Mutating a minibinder against endoribonuclease YbeY

The binder covered a patch of YbeY, an endoribonuclease from Planctomycetota, made of several strands, a neighbouring helix and adjoining loops. The surface mixed aromatic and aliphatic side chains with charges of both signs.

Target sequence: MIVEIANLQKHHKIKNSIITRAAKEVLGKKFNDAKLSIAFVDNKEIKKLNNRYFNVNEVTDVIAFPLNNRKSALNGEIVVSVETAVDTAIKENIDVEAEIILYVVHGLLHLLGYRDGDRNDARIMHEKESNILKALGYNVPTVEDGFQ

Starting binder, 70 residues: MKRKDISDFSSPDDLIEFLKGIGPLKLLALADLIDQIKKLPPEERKKYEPALKELEKAEKKAFEEAKKNQ

Modelled complex:
């Protein structure tokens, strides 16, 4: 597994070790030959990408680009707005690092083909995210299961 | 990894050689380099036209691949 990490923002420190652990936890041994690019940016940059590729001139939390669909070789690019993660974590009174890792995990699950376009798919994806974050050592609120 | 700037390359040909060495496709890097070239003055931009064509080809290929995830 190759994980390239680019920190292109100053809103919060990025620990490469936890990002690599998150990728390993999501992908497991099945995707040992995966090649991932994970970029951490501000709101200005992710808004620019969202507009360029999706014609949506809005900030978003994470963008995932699944770069092949061959079963034996997963290649993908994930772009995470750390500024959005920090703002959300402050607003919701949650750990900033946990919010950043949630966006990384969310993007990785999209690379694996998980969807959140309907309520059942969203529930499955949110359960996966919660379990992965717990495995990484983050406290995940259980009281709000009905909102995921 | 640091953000790439076209000034990091001594020539348009050096930029093309860099593209050959890119690992997983990096739409962020491709988009940023394309935007930088398009903002150059017309005389300077002309020197980068072969590199721009290669960058836009790589970007289109990468984005079309990203859309095939059904």
């Amino acid at each position: 597994m190759i994980v390239e990490i680019a920190n292109l923002q100053k809103h919060h420190k990025i620990k490469n070790s936890i990002i690599t652990r998150a990728a390993k936890e999501v992908l497991g041994k099945k995707f040992n030959d995966a090649k991932l690019s994970i970029a951490f940016v501000d709101n200005k940059e992710i808004k620019k990408l969202n507009n360029r590729y999706f014609n949506v001139n809005e900030v978003t939390d994470v963008i995932a680009f699944p770069l092949n669909n061959r079963k034996s070789a997963l290649n993908g690019e994930i772009v995470v707005s750390v500024e959005t993660a920090v703002d959300t974590a402050i607003k919701e009174n949650i750990d900033v690092e946990a919010e950043i890792i949630l966006y990384v995990v969310h993007g990785l699950l999209h690379l694996l083909g998980y969807r959140d376009g309907d309520r059942n798919d969203a529930r499955i994806m949110h359960e996966k995210e919660s379990n992965i974050l717990k495995a990484l050592g983050y406290n995940v609120p259980t009281v709000e299961d009905g909102f995921q | 990894m640091k953000r790439k700037d076209i000034s990091d390359f001594s020539s348009p040909d050096d930029l093309i050689e860099f593209l050959k060495g890119i690992g997983p496709l990096k739409l962020l890097a491709l988009a940023d380099l394309i935007d930088q070239i398009k903002k150059l003055p017309p005389e300077e931009r002309k020197k980068y036209e072969p590199a721009l064509k290669e960058l836009e080809k790589a970007e289109k290929k990468a984005f079309e691949e990203a859309k095939k995830n059904q």

All structures and binding changes described here were computed, not observed in experiments. Each variant was made from, and compared with, the best design up to that point, called the template. Mutations were always in the binder.

The first variant changed Leu25 to Lys and Lys26 to Arg. In this loop, Leu25 had rested on target Leu67, while Lys26 had paired with target Glu4 and lain against Ser37. The predicted effect was positive, and the variant became the template. Lys25 only grazed Leu67, and Arg26 lay against Ser37 and target Glu77. Arginine's broad, positive tip may have suited that acidic neighbour, though neither mutation was tested alone.

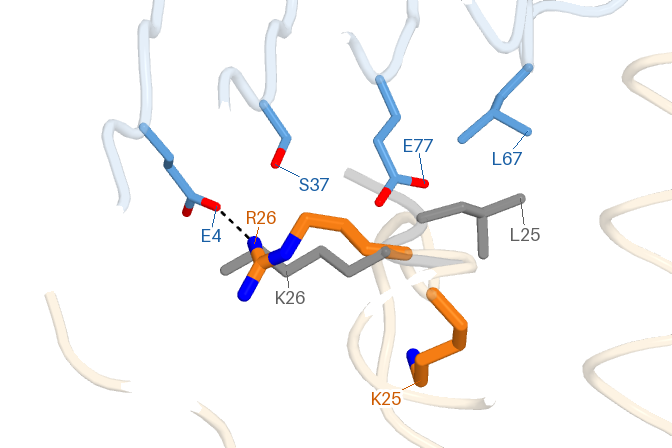
Leu25 to Lys and Lys26 to Arg near target Glu4, Ser37, Leu67 and Glu77, with old side chains gray, new ones orange and target residues blue. These views use one predicted model apiece and draw its polar contacts as dashes; the text goes by what most predictions agree on, which may be fewer bonds.

Asp5 to Thr altered a loop residue with no lasting target contact. The modelled interaction got weaker, and the template stayed. Thr5 made no steady contact either. The binder's distant Asn69 and Gln70 lost interactions, for no evident reason.

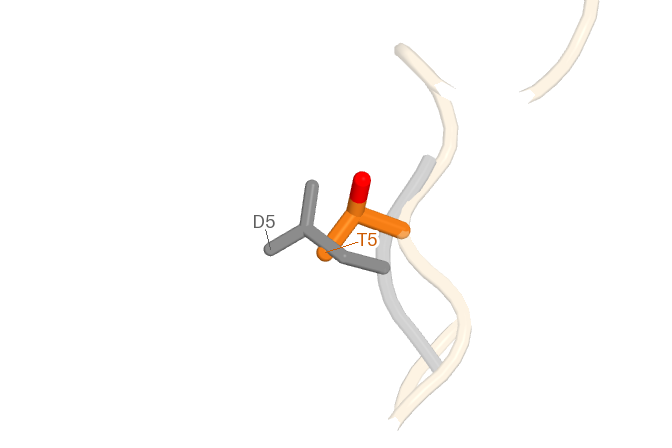
Asp5 to Thr, with no target residue close enough to draw.

Arg3 to Met was combined with Arg26 to Val. Arg3 had leaned on target Leu8 and formed a salt bridge with Glu45; Arg26 had touched Ser37 and Glu77. By the model, this variant was far less likely to bind, and it was dropped. It could not be placed reliably on the target, perhaps because two positive charges near glutamates had gone.

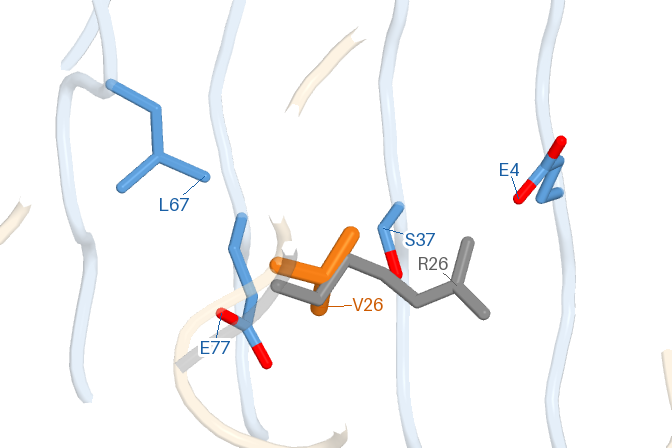
Arg26 to Val near target Glu4, Ser37, Leu67 and Glu77.

Glu59 to Leu replaced a third-helix residue that formed a salt bridge with target Arg52 and both hydrogen-bonded to and lay against Tyr53. It was predicted to impair binding severely and was rejected. No dependable binding arrangement emerged, probably because leucine could supply neither polar interaction.

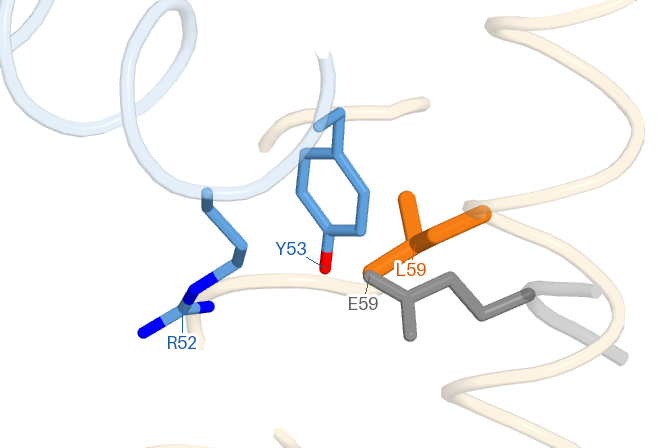
Glu59 to Leu beside target Arg52 and Tyr53.

Ile34 to Ala shortened a second-helix side chain that only brushed target Arg52. The predicted effect was strongly negative, so Ile34 stayed. The complex became uncertain. So faint a contact hardly explained this; isoleucine may have supported the binder's own fold.

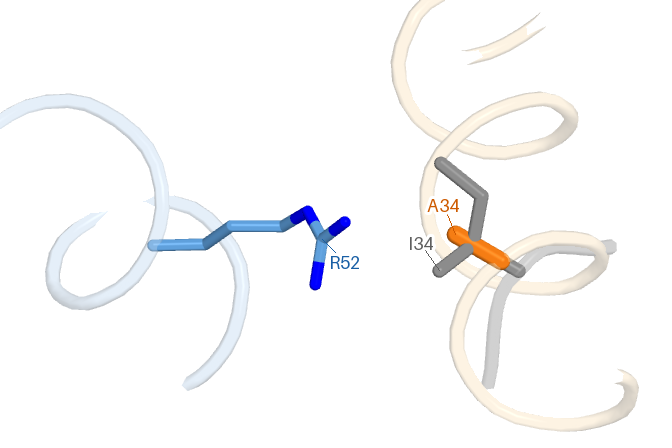
Ile34 to Ala near target Arg52.

Ala29 to Pro fell in the first turn of the second helix, where alanine had no steady partner on the target. The modelled interaction got stronger, giving a new template. Pro29 scarcely reached target Glu77, but binder Arg26 gained hydrogen bonds to the backbone of target Lys35 and Gly76, and binder Leu28 met target Val79. Proline often fits the start of a helix, and its rigidity may have positioned these neighbours.

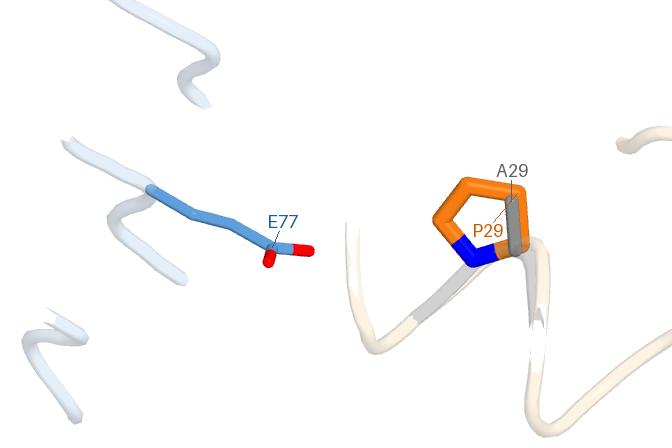
Ala29 to Pro near target Glu77.

Phe63 to Leu removed a third-helix ring that rested on target Tyr53 and Phe54. It was predicted to be harmful and was not kept. Leu63 retained Tyr53 but lost Phe54, suggesting that the larger ring was better at spanning both.

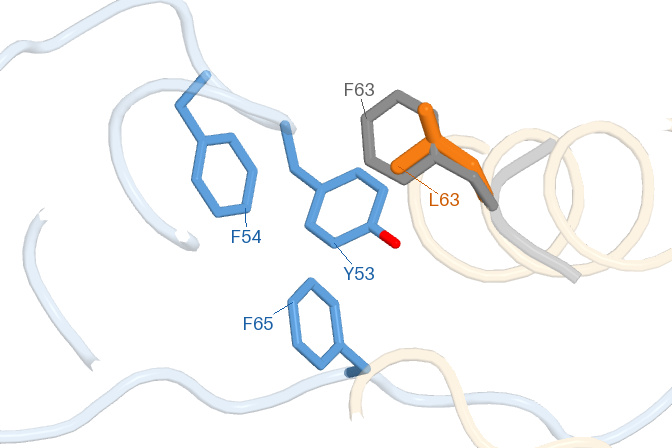
Phe63 to Leu near target Tyr53, Phe54 and Phe65.

Arg26 to Glu came with Asn69 to His. Arg26 had hydrogen-bonded to target Lys35, Asn75 and Gly76, and binder Asn69 to the backbone of target Pro66 and Asn68. Predicted binding fell sharply, and the template stood. Glu26 merely skimmed target Leu67 and Glu77, while His69 touched the target loop without those hydrogen bonds. Either loss, or an acid near Glu77, could have been responsible.

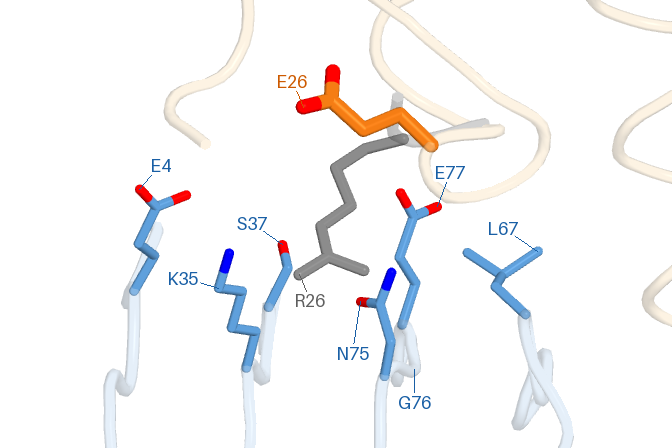
Arg26 to Glu near target Lys35, Ser37, Asn75, Gly76 and Glu77.

Ile22 to Glu changed a loop residue that had no regular contact with the target. It was predicted to improve binding and entered the template. Glu22 also stayed clear, and binder Glu65 lost its contact with target Leu67, so the interface did not explain the gain.

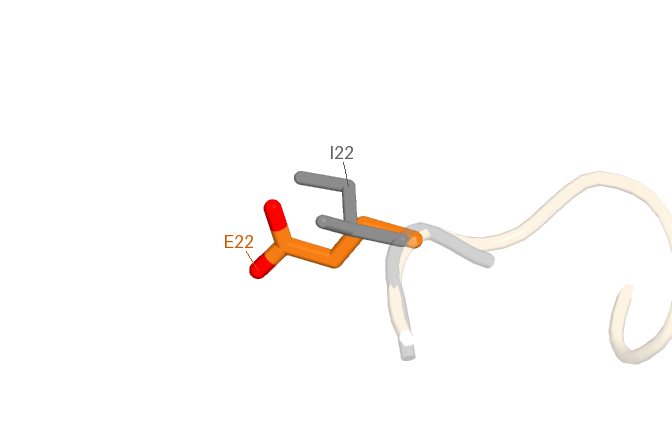
Ile22 to Glu, with no target residue within drawing range.

Met1 to Ala was paired with Asp5 to Thr. Met1 had lain against target Ala6, while Asp5 had no steady partner. This variant was more likely to bind, by the model, and both mutations were carried forward. Ala1 kept the Ala6 contact and made a backbone hydrogen bond with target Ile5, as Met1 had in the starting design; Thr5 remained unengaged. Thr5 alone had fared worse, which hinted that alanine helped, but that comparison involved an earlier template.

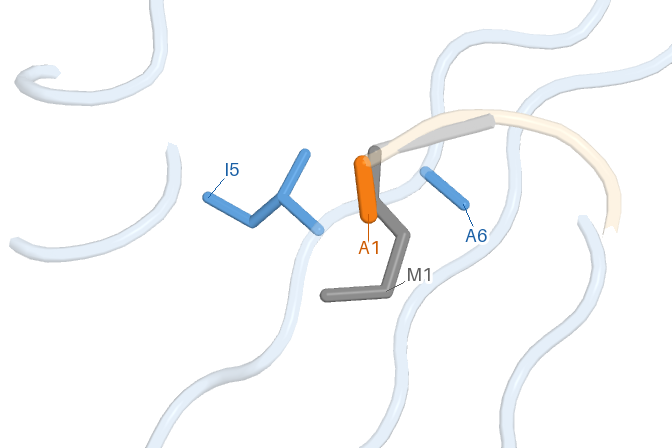
Met1 to Ala beside target Ile5 and Ala6.

Leu28 to Val trimmed a second-helix residue that nestled against target Leu8, Leu49 and Val79, its backbone hydrogen-bonded to Glu77. The mutation was predicted to be harmless but offered no clear gain, so leucine stayed. Val28 kept Leu49 and the hydrogen bond. New contacts, from binder Arg26 to target Glu4 and binder Phe63 to target Phe65, may have offset the lost packing.

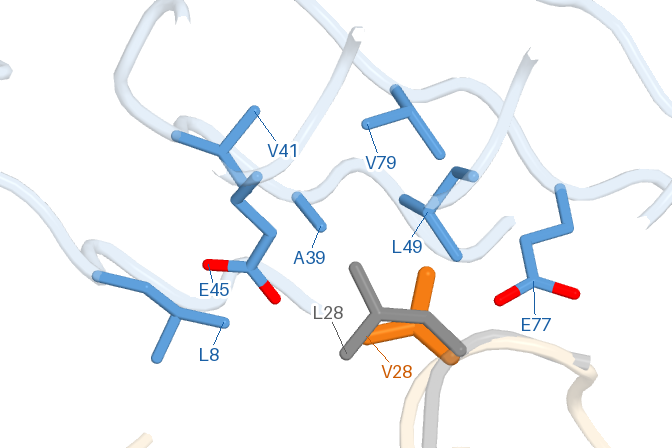
Leu28 to Val among target Leu8, Leu49, Glu77 and Val79.

Arg26 to Asp and Leu28 to Met together replaced the arginine bonded to target Lys35, Asn75 and Gly76 and the leucine touching target Leu8, Leu49 and Val79. The modelled interaction got much weaker, and both were discarded. Met28 packed broadly, reaching target Val41 and Glu45, but Asp26 sat near the like charges of target Glu4 and Glu77. Binder Ala1 lost its backbone bond and Arg3 its contacts. Repulsion was a plausible cause, although methionine could have contributed.

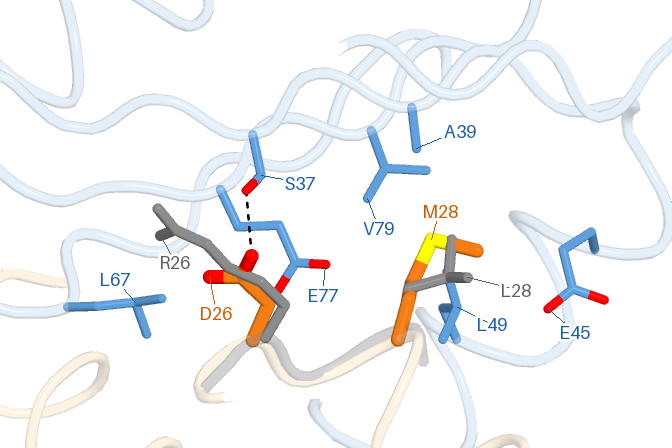
Arg26 to Asp and Leu28 to Met near target Ser37, Glu45, Leu49, Glu77 and Val79.

Ala31 to Val enlarged a second-helix residue lying against target Arg52. The predicted effect was heavily negative, and alanine was retained. The model found no convincing placement for the binder. A branched side chain may have been too bulky here, and valine also favours helices less.

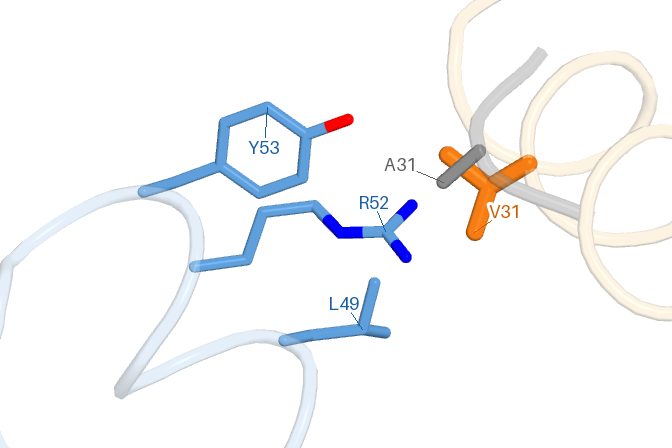
Ala31 to Val near target Leu49, Arg52 and Tyr53.

Arg3 to His accompanied Lys25 to Asp. Arg3 had engaged target Leu8 and Glu45, whereas Lys25 had just grazed Leu67. The pair was predicted to impair binding and was set aside. His3 kept Leu8 but lost the salt bridge. Asp25 formed one with target Lys35, yet binder Arg26 now lay near that positive charge and lost its bond to target Gly76. The new ion pair apparently did not make up for the losses.

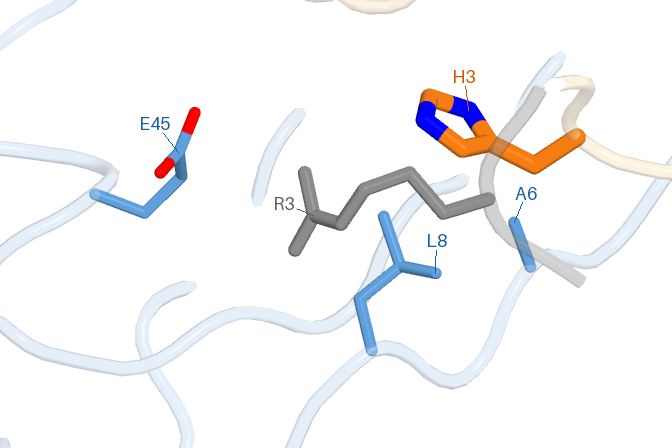
Arg3 to His near target Ala6, Leu8 and Glu45.

Ile34 to Asp was made with Asp35 to Gln. Ile34 had lightly touched target Arg52, and Asp35 had formed salt bridges with target Lys48 and Arg52. The model rated this variant much less likely to bind, leaving the template unchanged. Its position on the target was unresolved. Neutral glutamine could not preserve the salt bridges, but losing Ile34, as in the alanine variant, might have been enough.

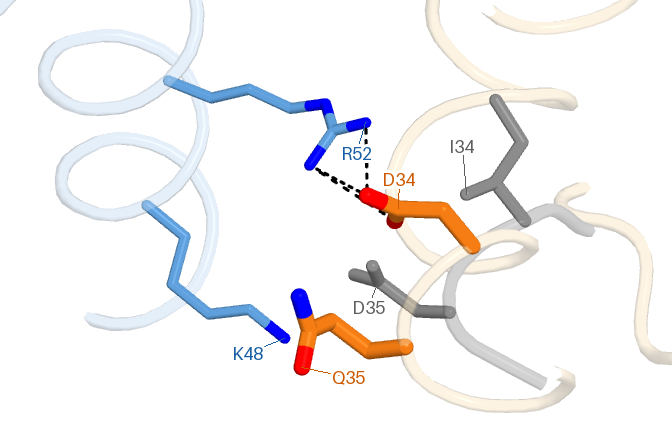
Ile34 to Asp and Asp35 to Gln near target Lys48 and Arg52.

Ala66 to Ile added bulk where the third helix met target Phe65. It was predicted to be very harmful and was rejected. Ile66 touched target Phe65, Pro66 and Leu67, but binder Leu27 lost its backbone bond to target Tyr53, and binder Glu65 left target Asn68. The larger side chain may have wedged the surfaces out of alignment.

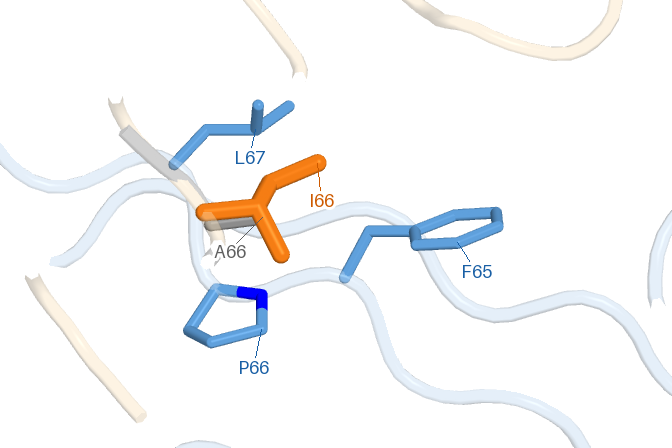
Ala66 to Ile against target Phe65, Pro66 and Leu67.

Pro29 to Val replaced the proline at the fringe of target Glu77. The modelled interaction weakened greatly, so proline remained. Val29 made no lasting contact, and binder Arg26 lost its bond to the backbone of target Lys35. As with alanine, this suggested that proline helped shape the nearby backbone.

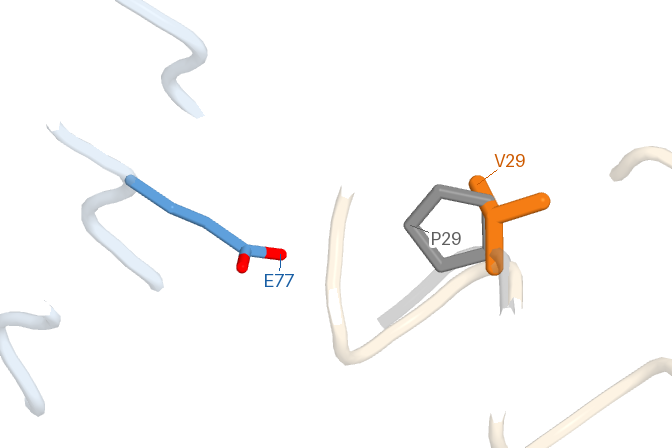
Pro29 to Val near target Glu77.

The best design carried Met1 to Ala, Asp5 to Thr, Ile22 to Glu, Leu25 to Lys, Lys26 to Arg and Ala29 to Pro. It was predicted to bind far better than the starting design, with a confidently modelled interface.

Final binder: AKRKTISDFSSPDDLIEFLKGEGPKRLLPLADLIDQIKKLPPEERKKYEPALKELEKAEKKAFEEAKKNQ

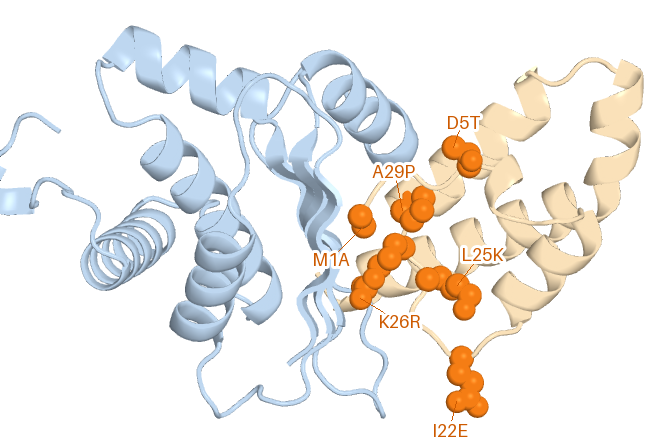
The final complex, with the target pale blue, the binder pale orange and side chains that differ from the start as orange spheres.

The predictions favoured binder arginines near the target's acids: Arg26 beside Glu77, bonded to the surrounding backbone, and Arg3 opposite Glu45. Binder Glu59 and Asp35 answered the target's basic helix, both at Arg52 and Asp35 also at Lys48. Of these charged positions, only 59 was changed alone. Hydrophobic contact came from binder Leu27 on target Tyr53 and Phe65, the ring of Phe63 on target Tyr53 and Phe54, and leucine or valine at 28 on target Leu49. Backbone bonds from binder positions 1, 27 and 28, and the bonds of binder Asn69 to the target loop, completed the interface.

Within the binder, the predictions also favoured proline at 29, isoleucine at 34 and small alanines at 31 and 66. They argued against acids at 26, bulky branched side chains in place of those alanines, and giving up the salt bridges to target Arg52 and Glu45.